The target is a bacterial protein annotated as a periplasmic or secreted lipoprotein.

Target sequence: MSQLPSVTGRQVIADLGKVGFEVARIRGSHHILIHSDQRRTVVPMHSGETIGRGLLTQILRDCQITRNEFRSLL

Starting nanobody, numbered sequentially rather than by an antibody scheme: DVQLVESGGGLVQPGGSLRLSCAASGFTSSDGAMGWFRQAPGKEREFIGAILLKKGTAFYAVSVKGRFTISRDNSKNTLYLQMNSLRPEDTAVYYCAASDEKRFRLSDFKYWGQGTLVTVSS

Folding the sequences together gives this model.
Amino acid sequence: MSQLPSVTGRQVIADLGKVGFEVARIRGSHHILIHSDQRRTVVPMHSGETIGRGLLTQILRDCQITRNEFRSLL
Amino acid sequence: DVQLVESGGGLVQPGGSLRLSCAASGFTSSDGAMGWFRQAPGKEREFIGAILLKKGTAFYAVSVKGRFTISRDNSKNTLYLQMNSLRPEDTAVYYCAASDEKRFRLSDFKYWGQGTLVTVSS
């Protein structure tokens, strides 16, 4: 089982963008991402900070993307 | 010169299965993607699924996950879409597409086939 990578919110948004998630709205630091098939998640964007492992796990769950699938996008 | 040619479309009853093929020539990207889209009359082109060519990881739209499977042959020149448990709402023109980058947005796919019609009706 692959380990969760250490990534920033910017990197998460970019990698999810590869699979069709687009930023639909920004509320403060919270970037709301929506896929055309109605999947959605929220990614906090704080300059230079990595996303906590618990939060990244939830983001991937929202997107229905496994850890291995996410690592394949890096 | 990149060419993508779909085949395998046709008329099938609800609950049935169909396998689409996409023969690719001239496409040589090692770290790109290939995928399937569909377009029903009067609707926008919809992402179905795609596969990363280097890693072999496949991604699917929620609407088809569990029913459709993307695969490639050993030569990696042909992409397949196995469609099971077909429904009338799966009726559409199905397009094979390829990208030089590992990105699956509609705008990221530079090469497209002409499409193959799938009709699901009793």

All structures and binding effects below are inferred by computation, and none is measured.

The sequence containing p.Phe59Met/p.Lys102Gly/p.Phe104His is predicted to bind far more loosely than the starting nanobody, which remains the baseline. In the starting binder, Phe59 of CDR2 rests against target Val19, Glu69 and Leu73. In CDR3, Lys102 hydrogen-bonds to the backbone of target Leu74, while Phe104 touches target Val19 and makes a backbone-to-backbone hydrogen bond with Lys18. The mutant has no reliable pose. Removing both phenyl rings around Val19 is a plausible cause, but the three substitutions cannot be separated.

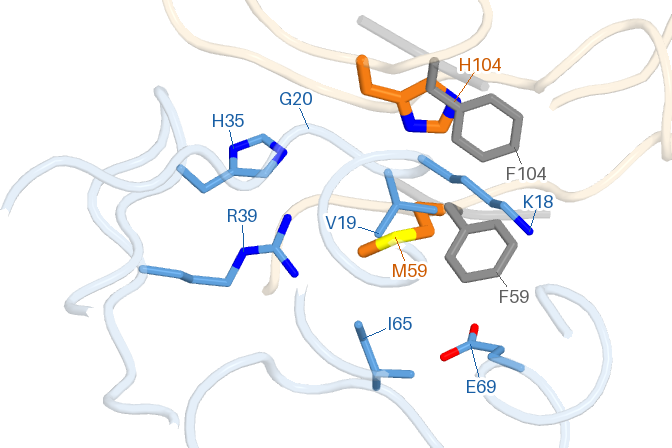
Close-up of p.Phe59Met/p.Phe104His with target Lys18, Val19 and Glu69, showing old side chains in gray, new ones in orange and target residues in blue. Throughout, dashed lines are the polar contacts of just the one model drawn; only those that persist from model to model count as bonds in the text.

Introduce p.Lys102Val/p.Arg105Lys/p.Leu106Glu and what you get is an improvement in predicted binding. All three sit in CDR3. Position 102 gives up its hydrogen bond to target Leu74, and the valine lies against target Lys18 instead. Arg105 touches target Gly17 and hydrogen-bonds to its backbone, whereas Lys105 forms a salt bridge with target Glu22. Neither residue at 106 makes a lasting contact. The charge pair and the new packing may both help, and this mutant becomes the baseline.

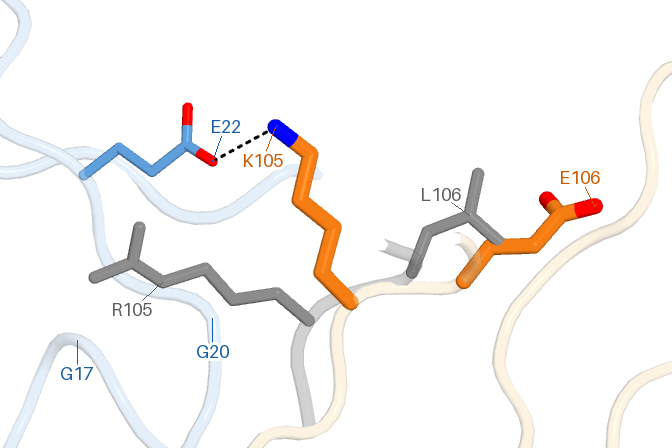
Close-up of p.Arg105Lys/p.Leu106Glu with target Gly17, Gly20 and Glu22.

In the modelling, p.Leu52Val/p.Ala58Leu/p.Phe104Arg appears to compromise binding severely. In the baseline's CDR2, Leu52 meets target Ser72 and Ala58 only grazes Glu69. The mutant cannot be placed with confidence, so it is only an inference that arginine's charge is a poor replacement for Phe104 beside the nonpolar target Val19. None of these substitutions is kept.

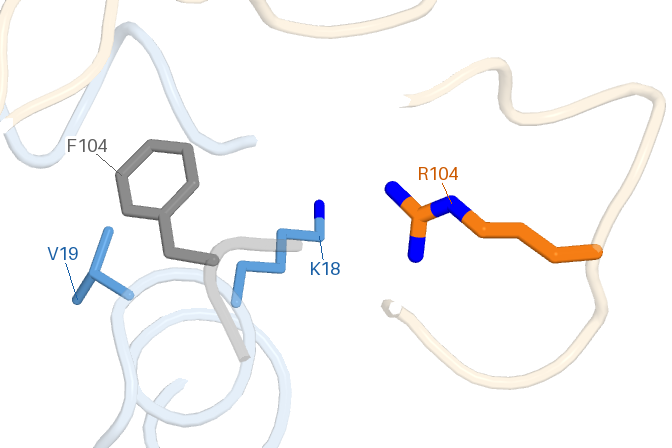
The p.Phe104Arg substitution laid onto the baseline pose, with target Lys18 and Val19.

Here p.Asp108Tyr raises predicted binding and joins the baseline. This CDR3 position has no persistent target contact as either aspartate or tyrosine. Elsewhere in the loop, binder Arg103 regains the contact with target Lys18 that it has in the starting design. Exchanging a negative charge for an aromatic ring may shift how the loop sits, so the benefit looks indirect.

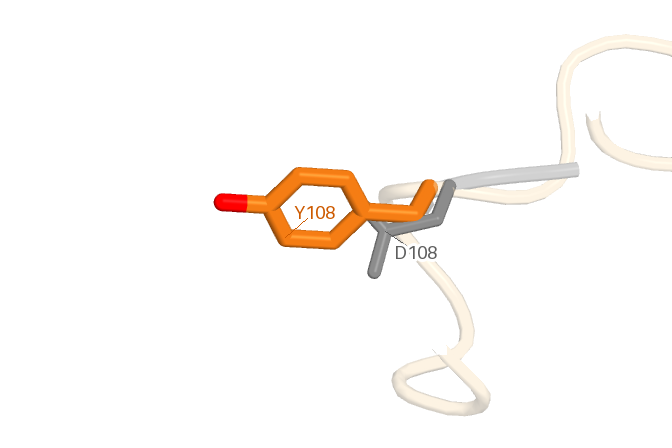
Close-up of p.Asp108Tyr, with no target residue near enough to draw.

What p.Lys55Tyr/p.Phe59Leu/p.Arg103Trp does to modelled binding is weaken it sharply, so the baseline stands. The original side chains all meet the target: Lys55 of CDR2 at Ser72, Phe59 at Val19, Glu69 and Leu73, and Arg103 at Lys18. No trustworthy pose emerges for their replacements. Leucine may underfill the space of the phenyl ring, or either new aromatic may be too bulky.

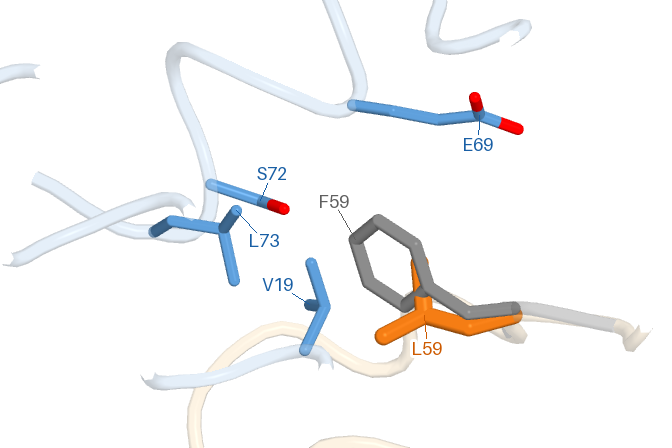
The p.Phe59Leu substitution laid onto the baseline pose, with target Val19, Glu69, Ser72 and Leu73.

With p.Arg103Ser, the binder's predicted hold on the target is looser. Arginine's long side chain lies against target Lys18, which serine hardly reaches. The salt bridge from binder Lys105 to target Glu22 also disappears, suggesting that position 103 helps arrange the neighboring loop as well as making its own contact. Arg103 stays.

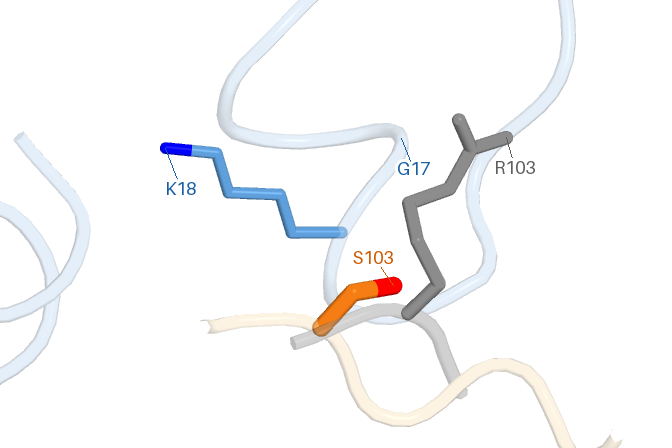
Close-up of p.Arg103Ser with target Gly17 and Lys18.

The sequence containing p.Leu52Tyr/p.Thr57Asp/p.Phe59Asn is expected to bind much more loosely and is dropped. Baseline Thr57 touches target Glu69 and Ser72 and hydrogen-bonds to the latter, with its CDR2 neighbors Leu52 and Phe59 working along the same helix. There is no dependable model of the new contacts. Aspartate could be repelled by Glu69, asparagine offers little nonpolar surface, and tyrosine needs more room than leucine.

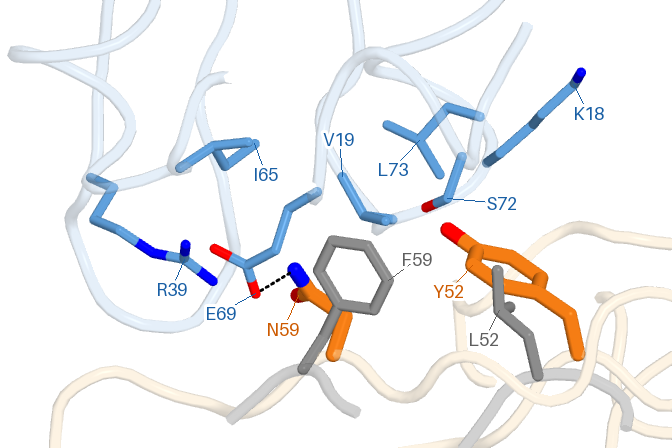
Close-up of p.Leu52Tyr/p.Phe59Asn with target Val19, Glu69, Ser72 and Leu73.

Introduce p.Leu52Thr/p.Val102Tyr/p.Phe104Ser and you get a steep decline in computed binding. In the baseline, these residues cover target Ser72, Lys18 and Val19, respectively, while the mutant's placement is uncertain. Two hydrophobic side chains become small and polar, and a compact one becomes large. Any of these could spoil the fit, and none is carried forward.

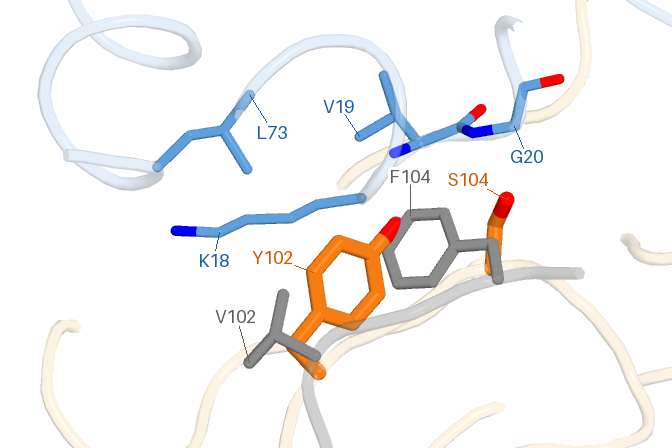
Close-up of p.Val102Tyr/p.Phe104Ser with target Lys18, Val19, Gly20 and Leu73.

By the calculations, p.Leu52Trp/p.Val102Ala/p.Arg103Ile appears to compromise binding badly, leaving the baseline unchanged. Binder Val102 and Arg103 both lean on target Lys18, and both are shortened, while a large indole replaces the leucine at target Ser72. Lost packing and crowding are reasonable guesses, with no firm pose to check them against.

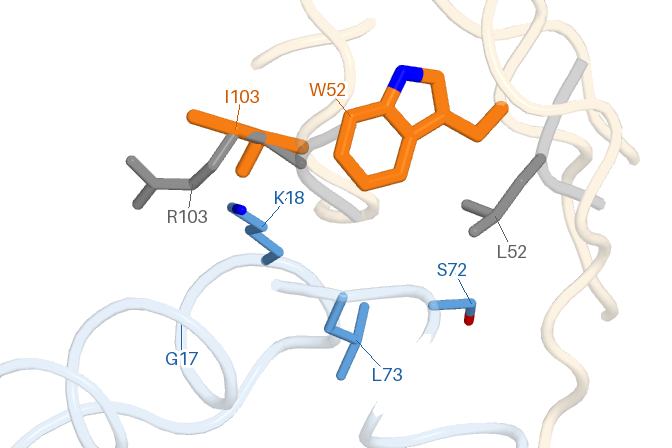
Close-up of p.Leu52Trp/p.Arg103Ile with target Gly17, Lys18, Ser72 and Leu73.

Here p.Leu52Asn/p.Lys55Glu/p.Phe104Lys greatly lowers predicted binding and is discarded. It alters two side chains that touch target Ser72 and again puts a positive charge where Phe104 meets target Val19. The new contacts are unresolved, but the result fits the idea that positions 52 and 104 prefer nonpolar residues.

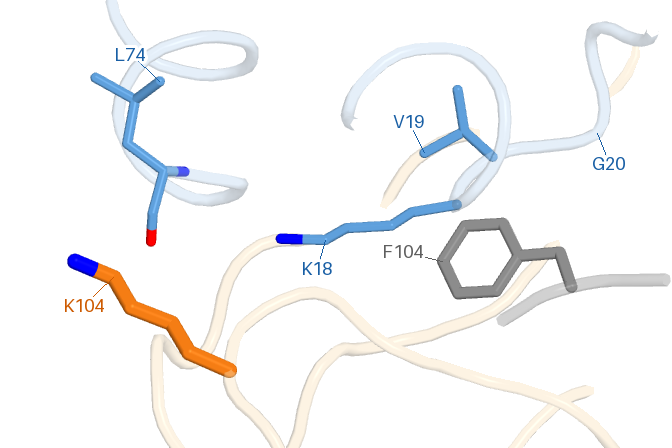
The p.Phe104Lys substitution laid onto the baseline pose, with target Lys18, Val19, Gly20 and Leu74.

What p.Ala33Val/p.Glu101Val/p.Phe104Met does to predicted binding is strengthen it greatly, and all three enter the baseline. Met104 keeps both the backbone hydrogen bond with target Lys18 and the packing against Val19, where a flexible nonpolar chain may settle better than a rigid ring. Positions 33 in CDR1 and 101 in CDR3 have no stable target contact before or after, though valines could influence loop shape. The contacts alone do not explain a gain this large, and no single substitution can take the credit.

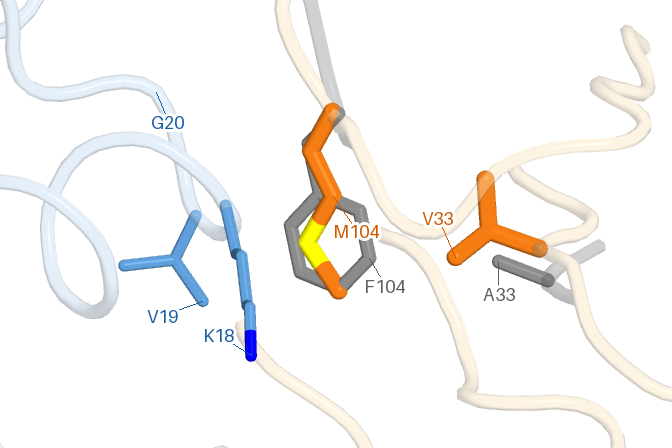
Close-up of p.Ala33Val/p.Phe104Met with target Lys18, Val19 and Gly20.

With p.Leu52Thr/p.Thr57Tyr/p.Met104Trp, the modelled hold on the target is far looser, so the baseline is retained. No convincing pose shows what becomes of the contacts from Leu52 and Thr57 to target Ser72, or from Met104 to target Lys18 and Val19. Tyrosine is unlikely to reproduce threonine's hydrogen bond geometry, and tryptophan may be too large at 104 despite being hydrophobic.

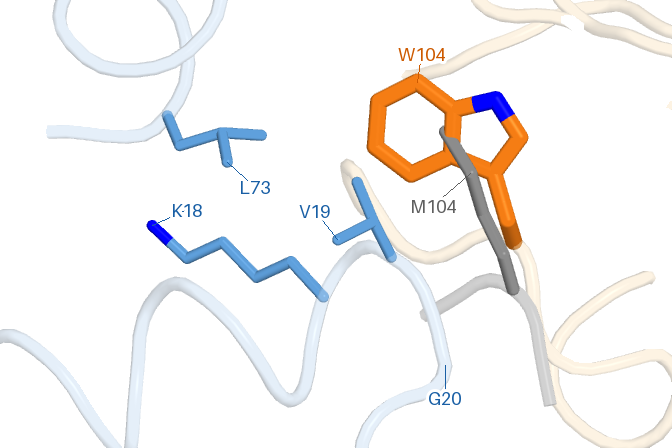
Close-up of p.Met104Trp with target Lys18, Val19, Gly20 and Leu73.

The sequence containing p.Leu52Val/p.Thr57Leu/p.Phe59Asp is predicted to bind far more loosely and is not kept. Its pose is uncertain, but the chemistry suggests several problems. Valine has less reach toward target Ser72, leucine lacks the hydroxyl of Thr57, and aspartate brings a negative charge to where Phe59 meets target Val19, Leu73 and the acidic Glu69.

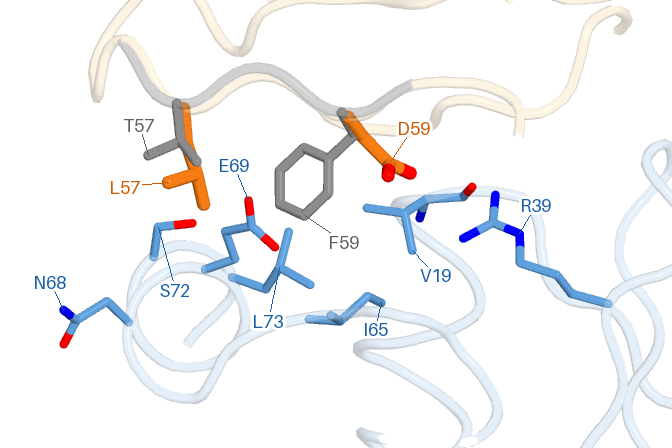
The p.Thr57Leu/p.Phe59Asp substitutions laid onto the baseline pose, with target Val19, Glu69, Ser72 and Leu73.

Introduce p.Thr57Glu/p.Phe59Thr/p.Arg103Trp and the result is a large decline in expected binding. In the current baseline, Arg103 touches target Gly17 and Lys18 and hydrogen-bonds to the Gly17 backbone. Replacing it along with Thr57 and Phe59, which both meet target Glu69, probably disturbs CDR2 and CDR3 together. The mutant yields no reliable complex and is set aside.

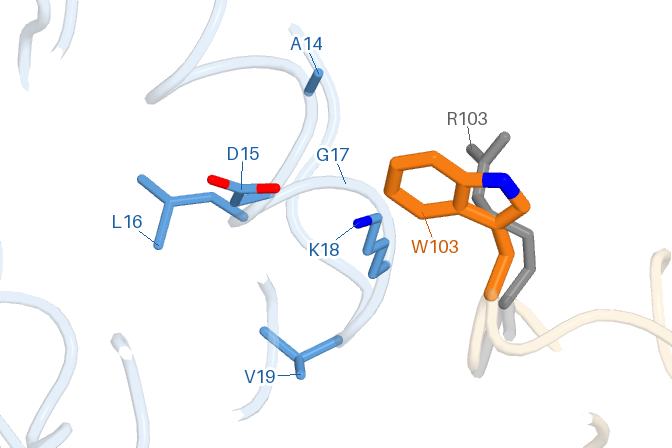
The p.Arg103Trp substitution laid onto the baseline pose, with target Gly17, Lys18 and Val19.

In the modelling, p.Thr57Glu alone appears to compromise binding. Glutamate still touches target Glu69 and Ser72, but it loses threonine's hydrogen bond to Ser72 and puts its negative charge near that of Glu69. Both effects probably contribute, and Thr57 stays. The loss is smaller than in the preceding mutant, which suggests that the substitutions at 59, 103 or both add to the damage there.

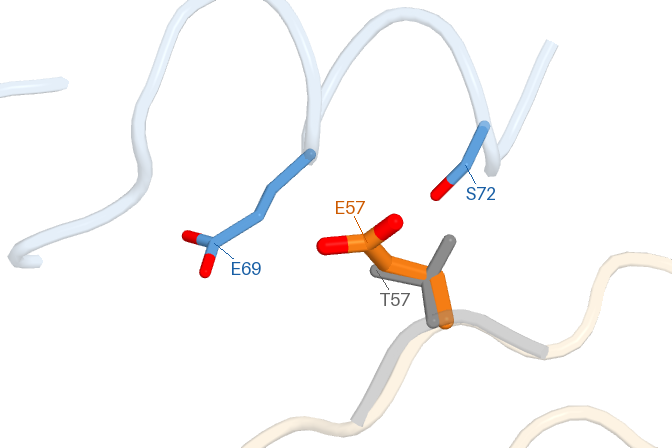
Close-up of p.Thr57Glu with target Glu69 and Ser72.

Here p.Val102Tyr lowers predicted binding by a wide margin, so Val102 stays. Tyrosine rests on target Lys18 as valine does, and the binder even gains contacts, from Phe59 to target Ile65 and from Ala61 to target Asp37. These contacts do not account for the loss, although they hint that the larger ring shifts how the binder sits.

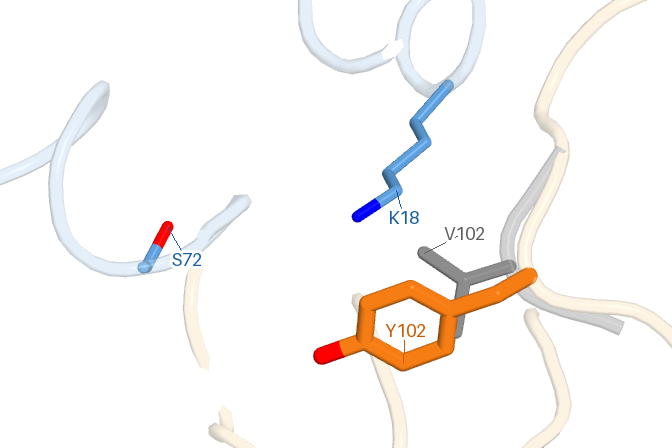
Close-up of p.Val102Tyr with target Lys18 and Ser72.

The best design overall carries p.Ala33Val/p.Glu101Val/p.Lys102Val/p.Phe104Met/p.Arg105Lys/p.Leu106Glu/p.Asp108Tyr. It is predicted to bind far better than the starting nanobody, with a confidently modelled interface.

Final sequence: DVQLVESGGGLVQPGGSLRLSCAASGFTSSDGVMGWFRQAPGKEREFIGAILLKKGTAFYAVSVKGRFTISRDNSKNTLYLQMNSLRPEDTAVYYCAASDVVRMKESYFKYWGQGTLVTVSS

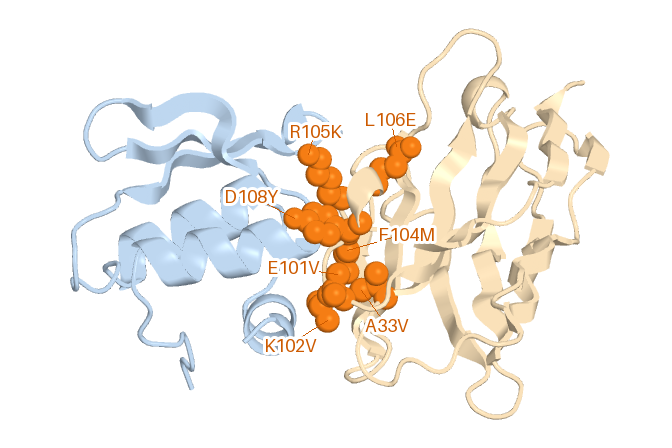
The whole final complex, with the target in pale blue, the binder in pale orange and side chains that differ from the start as orange spheres.

Against this target, the predictions favor a CDR3 that follows the stretch from target Gly17 to Glu22. That means a compact valine at 102 against Lys18, a long arginine at 103 reaching Gly17 and Lys18, and a lysine at 105 pairing with Glu22. Position 104 bonds through its backbone to Lys18 and suits a nonpolar side chain against Val19, with methionine in the best design. Positions outside the contact surface can also matter, as binder Tyr108 shows.

In CDR2, they favor keeping Leu52 against target Ser72, the small hydroxyl-bearing Thr57 bonded to that serine, and the aromatic Phe59 across target Val19, Glu69 and Leu73. The binder's framework adds contacts that no mutant tests: Phe47 with target His35, Val62 with Asp37 and Arg39, and Lys65 with the Gln64 backbone.

The clearest things to avoid in the binder are glutamate at 57, tyrosine at 102 and serine at 103, each of which lowers predicted binding on its own. Replacing Leu52 or Phe59, or putting a charged, polar or very bulky residue at 104, also looks unfavorable, although that evidence comes only from combined substitutions.